Student: The target is the bacterial large ribosomal subunit protein uL22: METVSKAIIKYVRISPRKARLVADMVRGMEVFTAVQILRNTNKKGARIVEKAILSAAANARNKESNLDVDNLIISKIFVDVGPTKVWKRFRAGTMGRVFRFRRHHAHLSVFLSKT

The starting nanobody, numbered sequentially, is: QVQLQESGGGSVQAGGSLRLSCVASGSVSSIRTMDWYRQAPGKQRELVAGINRNGRTMYGDFVKGRFTISRDNAKNTVYLQMDSLKPEDTAVYYCAAGVKKALFEFETYWGHGTQVTVSS

Predicted structure:
Amino acid sequence: METVSKAIIKYVRISPRKARLVADMVRGMEVFTAVQILRNTNKKGARIVEKAILSAAANARNKESNLDVDNLIISKIFVDVGPTKVWKRFRAGTMGRVFRFRRHHAHLSVFLSKT
Amino acid sequence: QVQLQESGGGSVQAGGSLRLSCVASGSVSSIRTMDWYRQAPGKQRELVAGINRNGRTMYGDFVKGRFTISRDNAKNTVYLQMDSLKPEDTAVYYCAAGVKKALFEFETYWGHGTQVTVSS
């Protein structure tokens, strides 16, 4: 398979595990098929993965203006763990207590290829 | 506009088989994919199977080779052959058609659903 384009979405506020579940759903699918499925999936990760796929498809079209991007294959899709960030946060109206929040960030990479 | 009508649902004992059908009408030439989804009471709708215009198929993980999607282009019909049915397959099964309206503009049309009930 010949890679045509990619898209990387960094610092997505979703756990890598939840993002990987959605990425696994669409690995190896054609773009149109994947977008159809993701739009009908009630998960936050579905909208994020859909956005990444559409961005990669747009990048492919920019490189080859007559390319039928709907038939490109999601040949590679993966989720990297971003740095675990700890945010300090004060609760409004409290005694100034500091609450530590652990927020997971994911980096989502999507590659589209010709068959 | 695309209209979808499911049929073939019903009740069956565990281990049994059913064949669902979905007939498409209207602007059928615009259809790029035909899919089956299912939704059990209190659960989210989930993909069962799909088939694109090139005949490429896909299946939800829970299918594990038990279901087969197929298409008859002459009849604008897709089928879902469901074998080795389990009680957890009990759900309303929906047909869905994916339509491309324009570059990066996609729309989904839904059937009314057909009930599948698998008793133990």
């Amino acid at each position: 398979m010949e890679t045509v384009s990619k898209a990387i979405i960094k610092y997505v506020r979703i756990s890598p595990r939840k993002a990987r579940l959605v990425a696994d759903m669409v690995r190896g699918m054609e773009v149109f098929t994947a977008v159809q499925i993701l739009r009908n999936t009630n998960k936050k990760g579905a909208r994020i993965v859909e956005k990444a796929i559409l961005s990669a498809a747009a990048n492919a079209r920019n490189k080859e203006s007559n390319l039928d991007v709907d038939n490109l294959i999601i040949s590679k899709i993966f989720v990297d763990v971003g740095p675990t960030k700890v945010w300090k946060r004060f609760r409004a109206g409290t005694m100034g207590r500091v609450f530590r929040f652990r927020r997971h960030h994911a980096h989502l990479s999507v590659f589209l290829s010709k068959t | 506009q695309v209209q979808l009508q499911e049929s073939g649902g019903g009740s069956v004992q565990a281990g049994g088989s059913l064949r669902l059908s979905c007939v498409a009408s209207g602007s059928v030439s615009s259809i790029r994919t035909m899919d089956w989804y299912r939704q059990a009471p209190g659960k989210q709708r989930e993909l069962v199977a799909g088939i694109n215009r090139n005949g490429r198929t896909m299946y939800g993980d829970f299918v594990k080779g038990r279901f087969t999607i197929s298409r008859d282009n002459a009849k604008n019909t897709v089928y879902l052959q469901m074998d080795s049915l389990k009680p957890e397959d009990t759900a309303v099964y929906y047909c869905a058609a994916g339509v491309k309206k324009a570059l990066f503009e996609f729309e989904t049309y839904w059937g009314h659903g057909t009930q599948v009930t698998v008793s133990s």

Tutor: Every structure and every change in binding here comes from computation, not measurement.

Student: What does the nanobody mutant Arg32→Lys + Phe104→Ile do?

Tutor: It is predicted to destabilize the complex severely. Originally, Arg32 in CDR1 forms a salt bridge with target Asp70, and Phe104 in CDR3 rests against target Ala57, Ala58 and Val69. The mutant has no reliable pose, so neither edit can be singled out, and the starting design remains the reference.

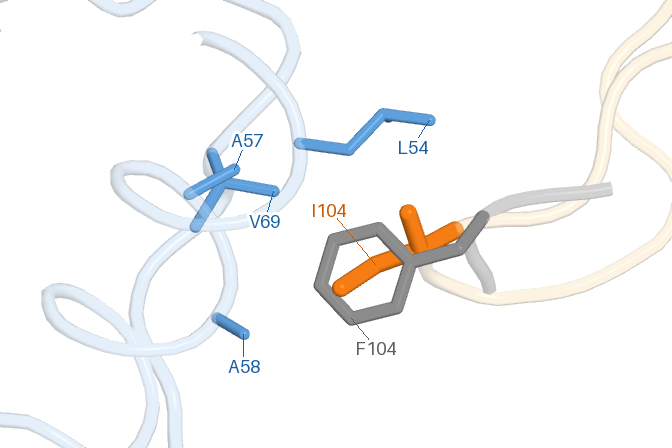
Phe104→Ile near target Leu54, Ala57, Ala58 and Val69, with the old side chain gray, the new one orange and target residues blue. Dashes in these pictures mark polar contacts in a single prediction; a bond that most other predictions lack is treated as absent in the text.

Student: And Arg53→Tyr + Thr108→Ile?

Tutor: The modelled interface deteriorates. In CDR2, Tyr53 gains a hydrogen bond to target Asn71, where arginine had no stable partner. In CDR3, however, Thr108 hydrogen-bonded to target Gln36 and Asn40, and isoleucine, lacking a hydroxyl, merely leans on Gln36. That loss may outweigh the gain.

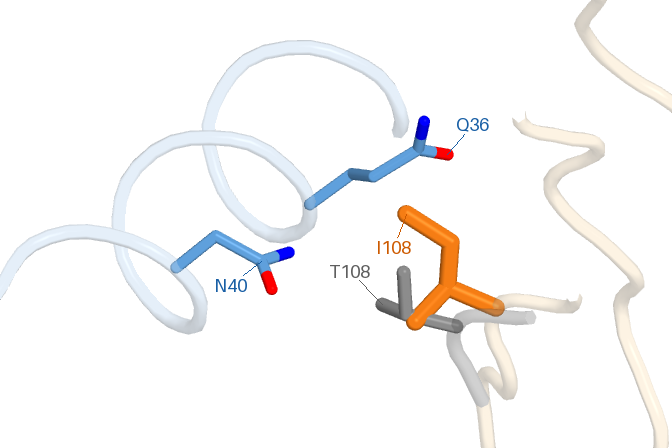
Thr108→Ile beside target Gln36 and Asn40.

Student: What about Thr33→Ile + Asp35→Arg, both in CDR1?

Tutor: Predicted stability falls sharply, and no dependable pose emerges. The nanobody's Thr33 sat against the target's Phe32 and Thr33, while Asp35 grazed target Gln36. Larger side chains might crowd this helix, but there are no new contacts to confirm that.

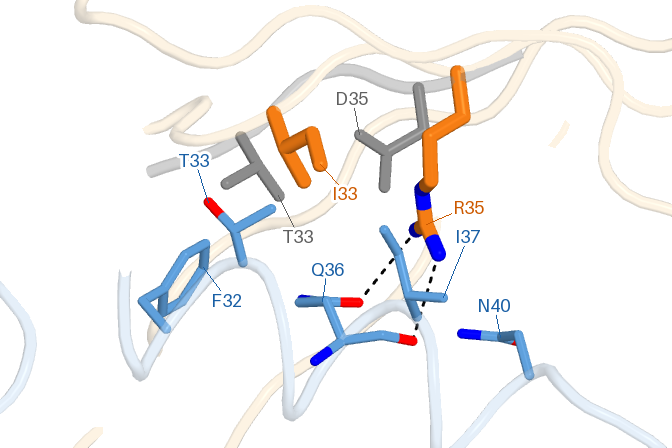
Thr33→Ile + Asp35→Arg near target Phe32, Thr33, Gln36, Ile37 and Asn40.

Student: How does Arg53→Ala + Phe106→Ile fare?

Tutor: It is predicted to stabilize the complex and becomes the reference. Neither residue at 53 holds a lasting contact. In CDR3, Ile106 keeps phenylalanine's packing on target Phe32 and Val35 and adds Gln36, while a backbone hydrogen bond to target Arg39 now comes from nanobody residue 104 instead of 106. The smaller hydrophobic side chain may let the loop settle better, though Ala53 could also contribute.

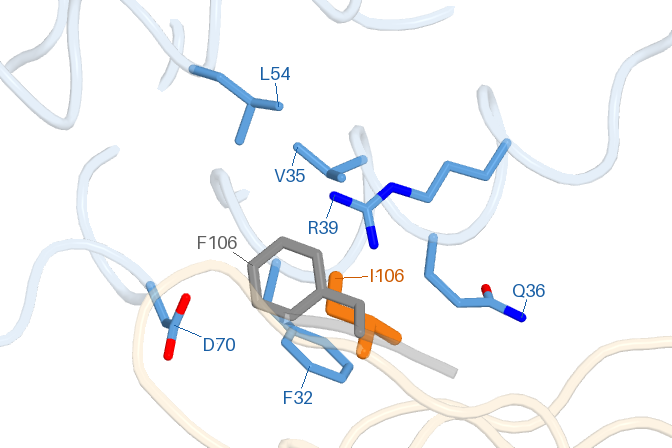
Phe106→Ile among target Phe32, Val35, Gln36, Arg39, Leu54 and Asp70.

Student: What happens with Leu103→Phe in CDR3?

Tutor: The interface deteriorates in the model. Either side chain lies against target Arg61, but the neighbouring Phe104 trades target Ala58 for Val31. Two adjacent rings may compete for room.

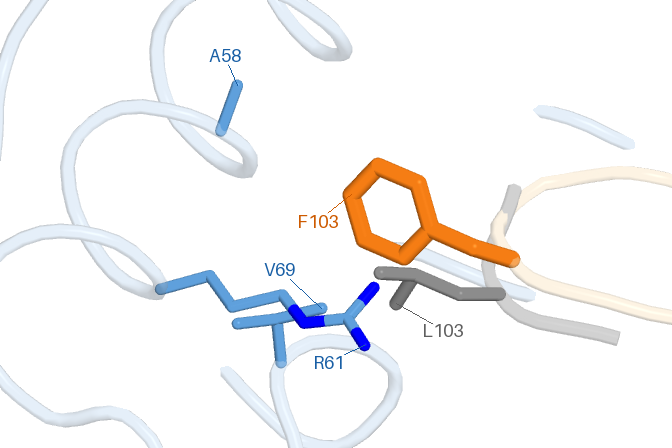
Leu103→Phe near target Ala58, Arg61 and Val69.

Student: And Arg32→Leu + Arg56→Tyr?

Tutor: That is predicted to destabilize the complex greatly. In the reference, Arg32 pairs with target Asp70, and Arg56 in CDR2 with target Glu30. Neutral replacements cannot form those salt bridges, a plausible cause, although the mutant's pose is too uncertain to inspect.

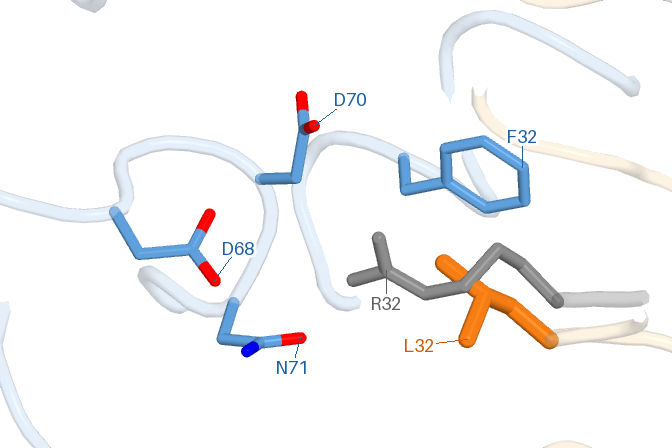
Arg32→Leu near target Phe32, Asp68, Asp70 and Asn71.

Student: What does Phe104→Pro do?

Tutor: It makes the modelled interface deteriorate. Proline keeps the backbone hydrogen bond to target Arg39 and the packing on Leu54, but loses Ala57, Ala58 and Val69. Its rigid ring may also constrain the loop unfavorably.

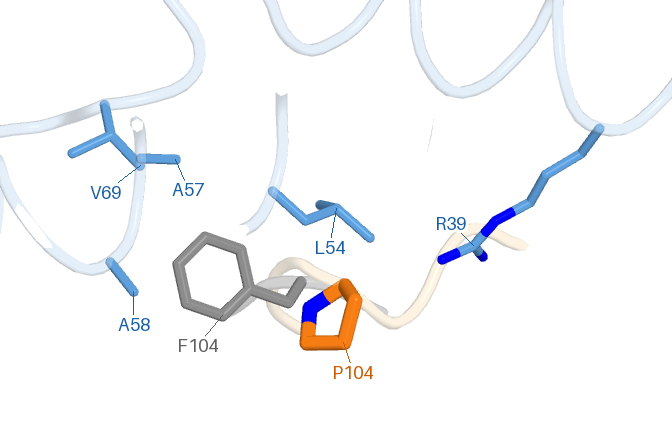
Phe104→Pro with target Arg39, Leu54, Ala57, Ala58 and Val69.

Student: How about Met58→Tyr + Phe104→Leu?

Tutor: The modelled interface improves, making this the reference. Tyr58 in CDR2 covers target Met29, Thr33 and Ile37, as methionine did, but with a broad ring. Leu104 retains target Leu54, Ala57 and Val69, and its backbone bonds to Asp70 instead of Arg39. Nanobody Leu103 also reaches target Val69. Better nonpolar fit from either edit may explain the gain, which comes despite nanobody Arg32 and Arg56 losing their salt bridges.

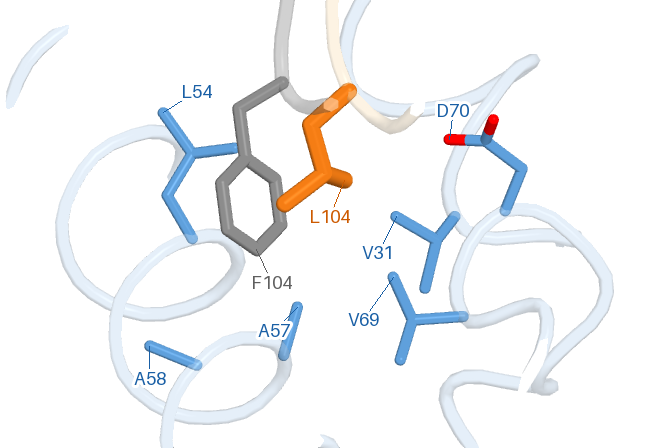
Phe104→Leu among target Val31, Leu54, Ala57, Ala58, Val69 and Asp70.

Student: What about Asn54→Leu in CDR2?

Tutor: Predicted stability is essentially unchanged, so the reference stays. A hydrogen bond to target Glu30 gives way to simple packing, while nanobody Arg56 recovers its salt bridge to that glutamate, perhaps compensating.

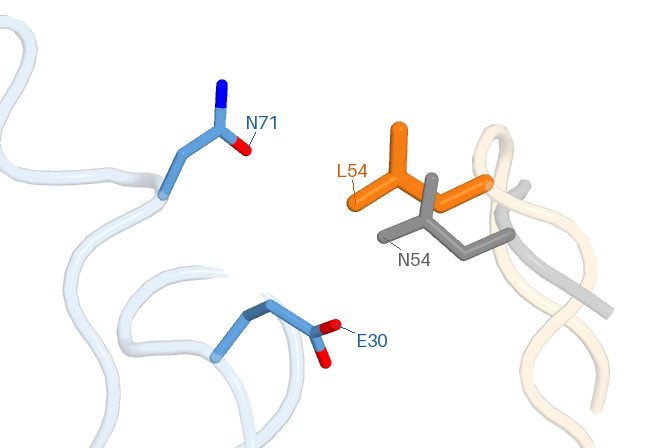
Asn54→Leu beside target Glu30 and Asn71.

Student: And Leu103→Ile + Leu104→His?

Tutor: The modelled interface holds about level, and neither edit is kept. Leu103 touched target Arg61, Asp68 and Val69, whereas isoleucine only brushes Arg61. His104 gives up leucine's hydrophobic contacts but hydrogen-bonds to target Arg61 and, through its backbone, Arg39. Polar contacts may make up for the lost packing.

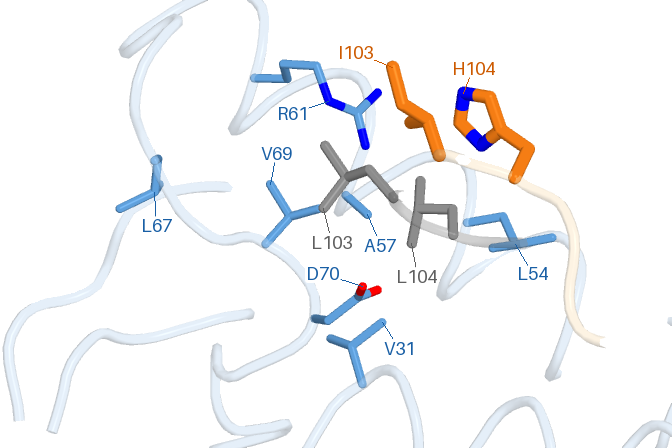
Leu103→Ile + Leu104→His near target Val31, Leu54, Ala57, Arg61, Leu67, Val69 and Asp70.

Student: What comes of Leu104→Val?

Tutor: There is little predicted change, and leucine stays. The shorter valine reaches only target Leu54, losing Ala57, Val69 and the backbone bond to Asp70. Nanobody Asn54 and Arg56 gain polar contacts with target Asn71 and Glu30, which may offset this. Since valine is tolerated, lost packing alone probably doesn't explain the proline result.

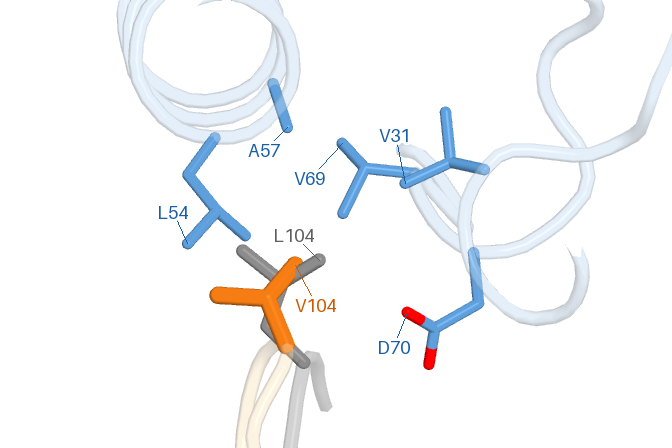
Leu104→Val near target Val31, Leu54, Ala57, Val69 and Asp70.

Student: How does Arg56→Trp + Lys100→Phe do?

Tutor: The modelled interface deteriorates badly. Trp56 lies against target Gly28, Met29 and Ile73 but lacks arginine's hydrogen bond to the Gly28 backbone. In CDR3, Phe100 still touches target Phe32 and Asp70, yet forfeits lysine's salt bridges to Asp68 and Asp70. Rings seem poor substitutes for these charged groups, though their shares of the loss are unclear.

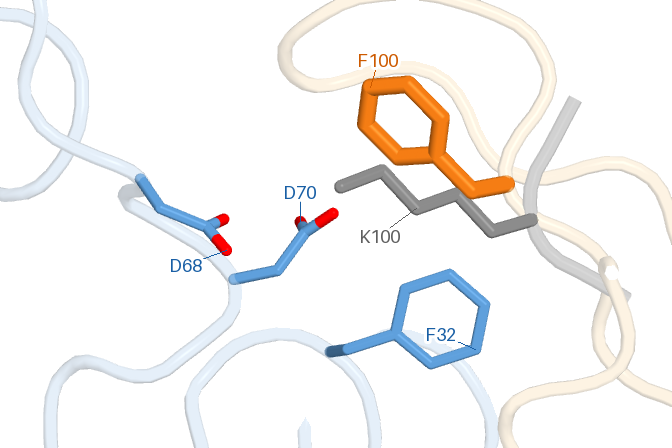
Lys100→Phe beside target Phe32, Asp68 and Asp70.

Student: And Arg32→Leu + Asn52→Arg?

Tutor: The pair is predicted to destabilize the complex. Leu32 stays on target Phe32 but drops arginine's hydrogen bond to Asn71. In CDR2, Arg52 keeps asparagine's hydrogen bond to target Thr33 but only packs against Glu30, where asparagine bonded. Either loss could matter, and a positive charge near a glutamate evidently doesn't guarantee a salt bridge.

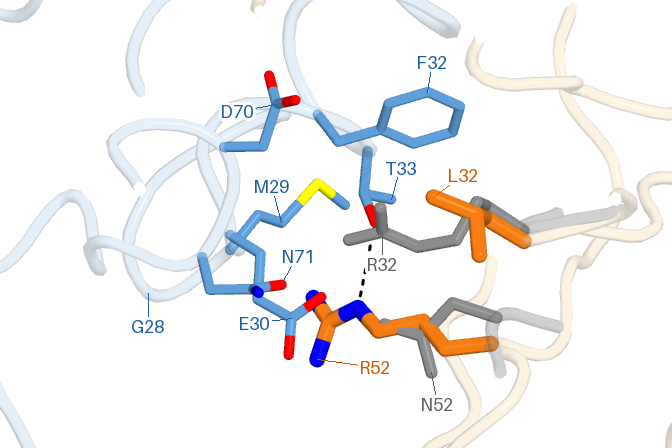
Arg32→Leu + Asn52→Arg with target Gly28, Met29, Glu30, Phe32, Thr33, Asp70 and Asn71.

Student: What does Leu103→Phe do on the current reference?

Tutor: This time it is predicted to stabilize the complex, and it is carried forward. The ring keeps target Arg61 and Val69 and exchanges Asp68 for Ala58. Nanobody Arg32 regains its salt bridge to target Asp70, although Lys100 loses target Asp68 and Leu104 lets go of Val69 and Asp70. With leucine now at 104, there may be room for a ring at 103, though position 58 has also changed since the earlier attempt.

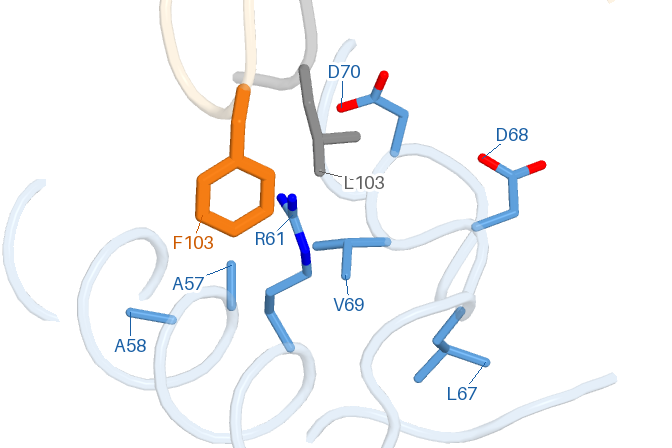
Leu103→Phe among target Ala57, Ala58, Arg61, Leu67, Asp68, Val69 and Asp70.

Student: What about Asn54→His + Lys100→Tyr?

Tutor: In the model, the interface deteriorates. His54 replaces hydrogen bonds to target Glu30 and Asn71 with packing on Glu30 and a bond to the Asp70 backbone. Tyr100 leaves target Phe32 and Asp70 for Val69. Because position 54 tolerated leucine, I suspect the lost lysine salt bridge, but the edits aren't separated.

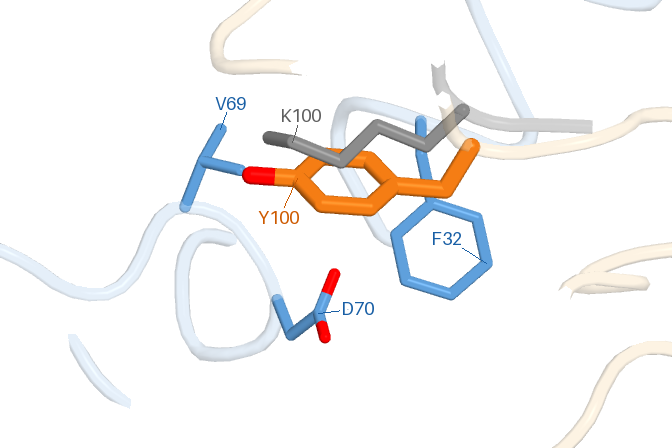
Lys100→Tyr near target Phe32, Val69 and Asp70.

Student: And Phe103→Trp + Ile106→Tyr?

Tutor: Predicted stability hardly moves, so the reference stands. Trp103 holds target Ala58 and Arg61 but loses Val69. Tyr106 keeps target Phe32, Val35 and the backbone bond to Arg39, and swaps Gln36 for Asp70, with which it forms a hydrogen bond. The gains and losses may cancel.

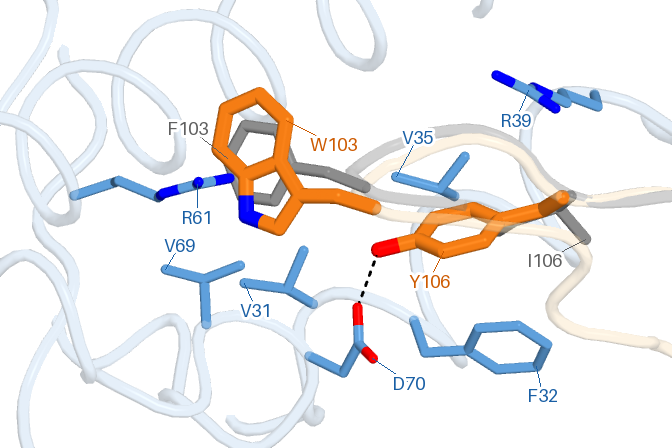
Phe103→Trp + Ile106→Tyr near target Val31, Phe32, Val35, Arg39, Arg61, Val69 and Asp70.

Student: What does Lys100→Arg do?

Tutor: It leaves the modelled interface about as good, and lysine stays. Arginine preserves both the packing on target Phe32 and the salt bridge to Asp70, suggesting that the charge matters more than which residue supplies it.

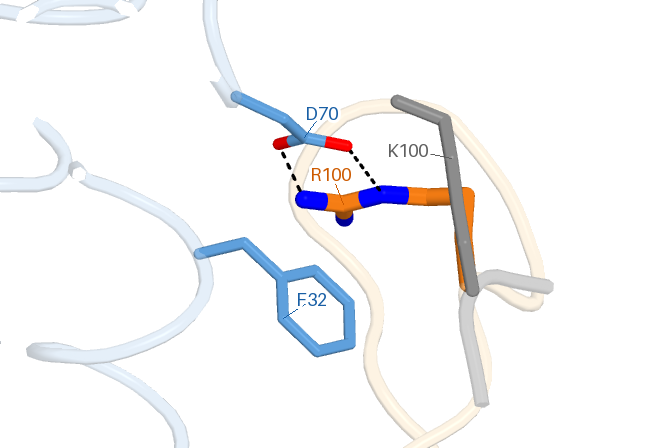
Lys100→Arg beside target Phe32 and Asp70.

Student: Which design is best overall?

Tutor: The one carrying Arg53→Ala + Met58→Tyr + Leu103→Phe + Phe104→Leu + Phe106→Ile. It has a confidently modelled interface and is predicted to bind far better than the start.

Its sequence is: QVQLQESGGGSVQAGGSLRLSCVASGSVSSIRTMDWYRQAPGKQRELVAGINANGRTYYGDFVKGRFTISRDNAKNTVYLQMDSLKPEDTAVYYCAAGVKKAFLEIETYWGHGTQVTVSS

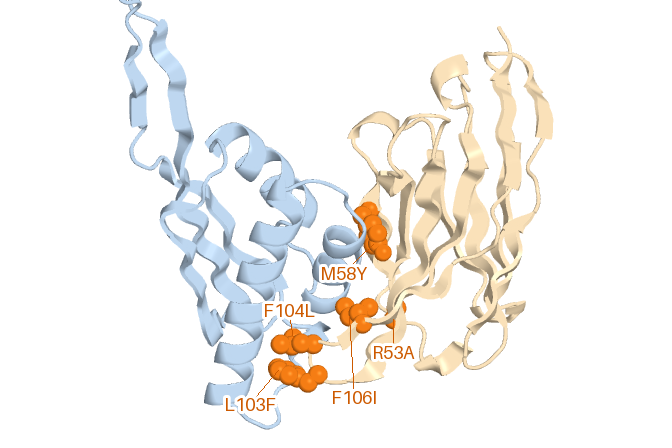
The whole final complex, with the target pale blue, the nanobody pale orange and side chains differing from the start as orange spheres.

Student: So what does this target want from a binder?

Tutor: The predictions favor well-fitted nonpolar packing supported by charged and polar contacts. In CDR3, that means Phe103 on target Ala58, Arg61 and Val69, the smaller Leu104 on Leu54, Ala57 and Ala58, and Ile106 on Phe32, Val35 and Gln36. In CDR2, Tyr58 covers target Met29, Thr33 and Ile37.

They also favor keeping positive charge toward the acidic residues: Arg32 and lysine or arginine at 100 for target Asp70, and Arg56 for target Glu30. Small polar side chains complete the fit, with Thr33 against target Phe32, Asn52 bonding to target Glu30 and Thr33, and Thr108 to target Gln36 and Asn40. Position 53 can be small, and 54 and 104 allow some variety.

The models argue against proline at 104, phenylalanine at both 103 and 104, and, on evidence from paired edits only, extra bulk at 33 and 35, losing the hydroxyl at 108, or replacing the charges at 32, 56 and 100 with hydrophobic side chains.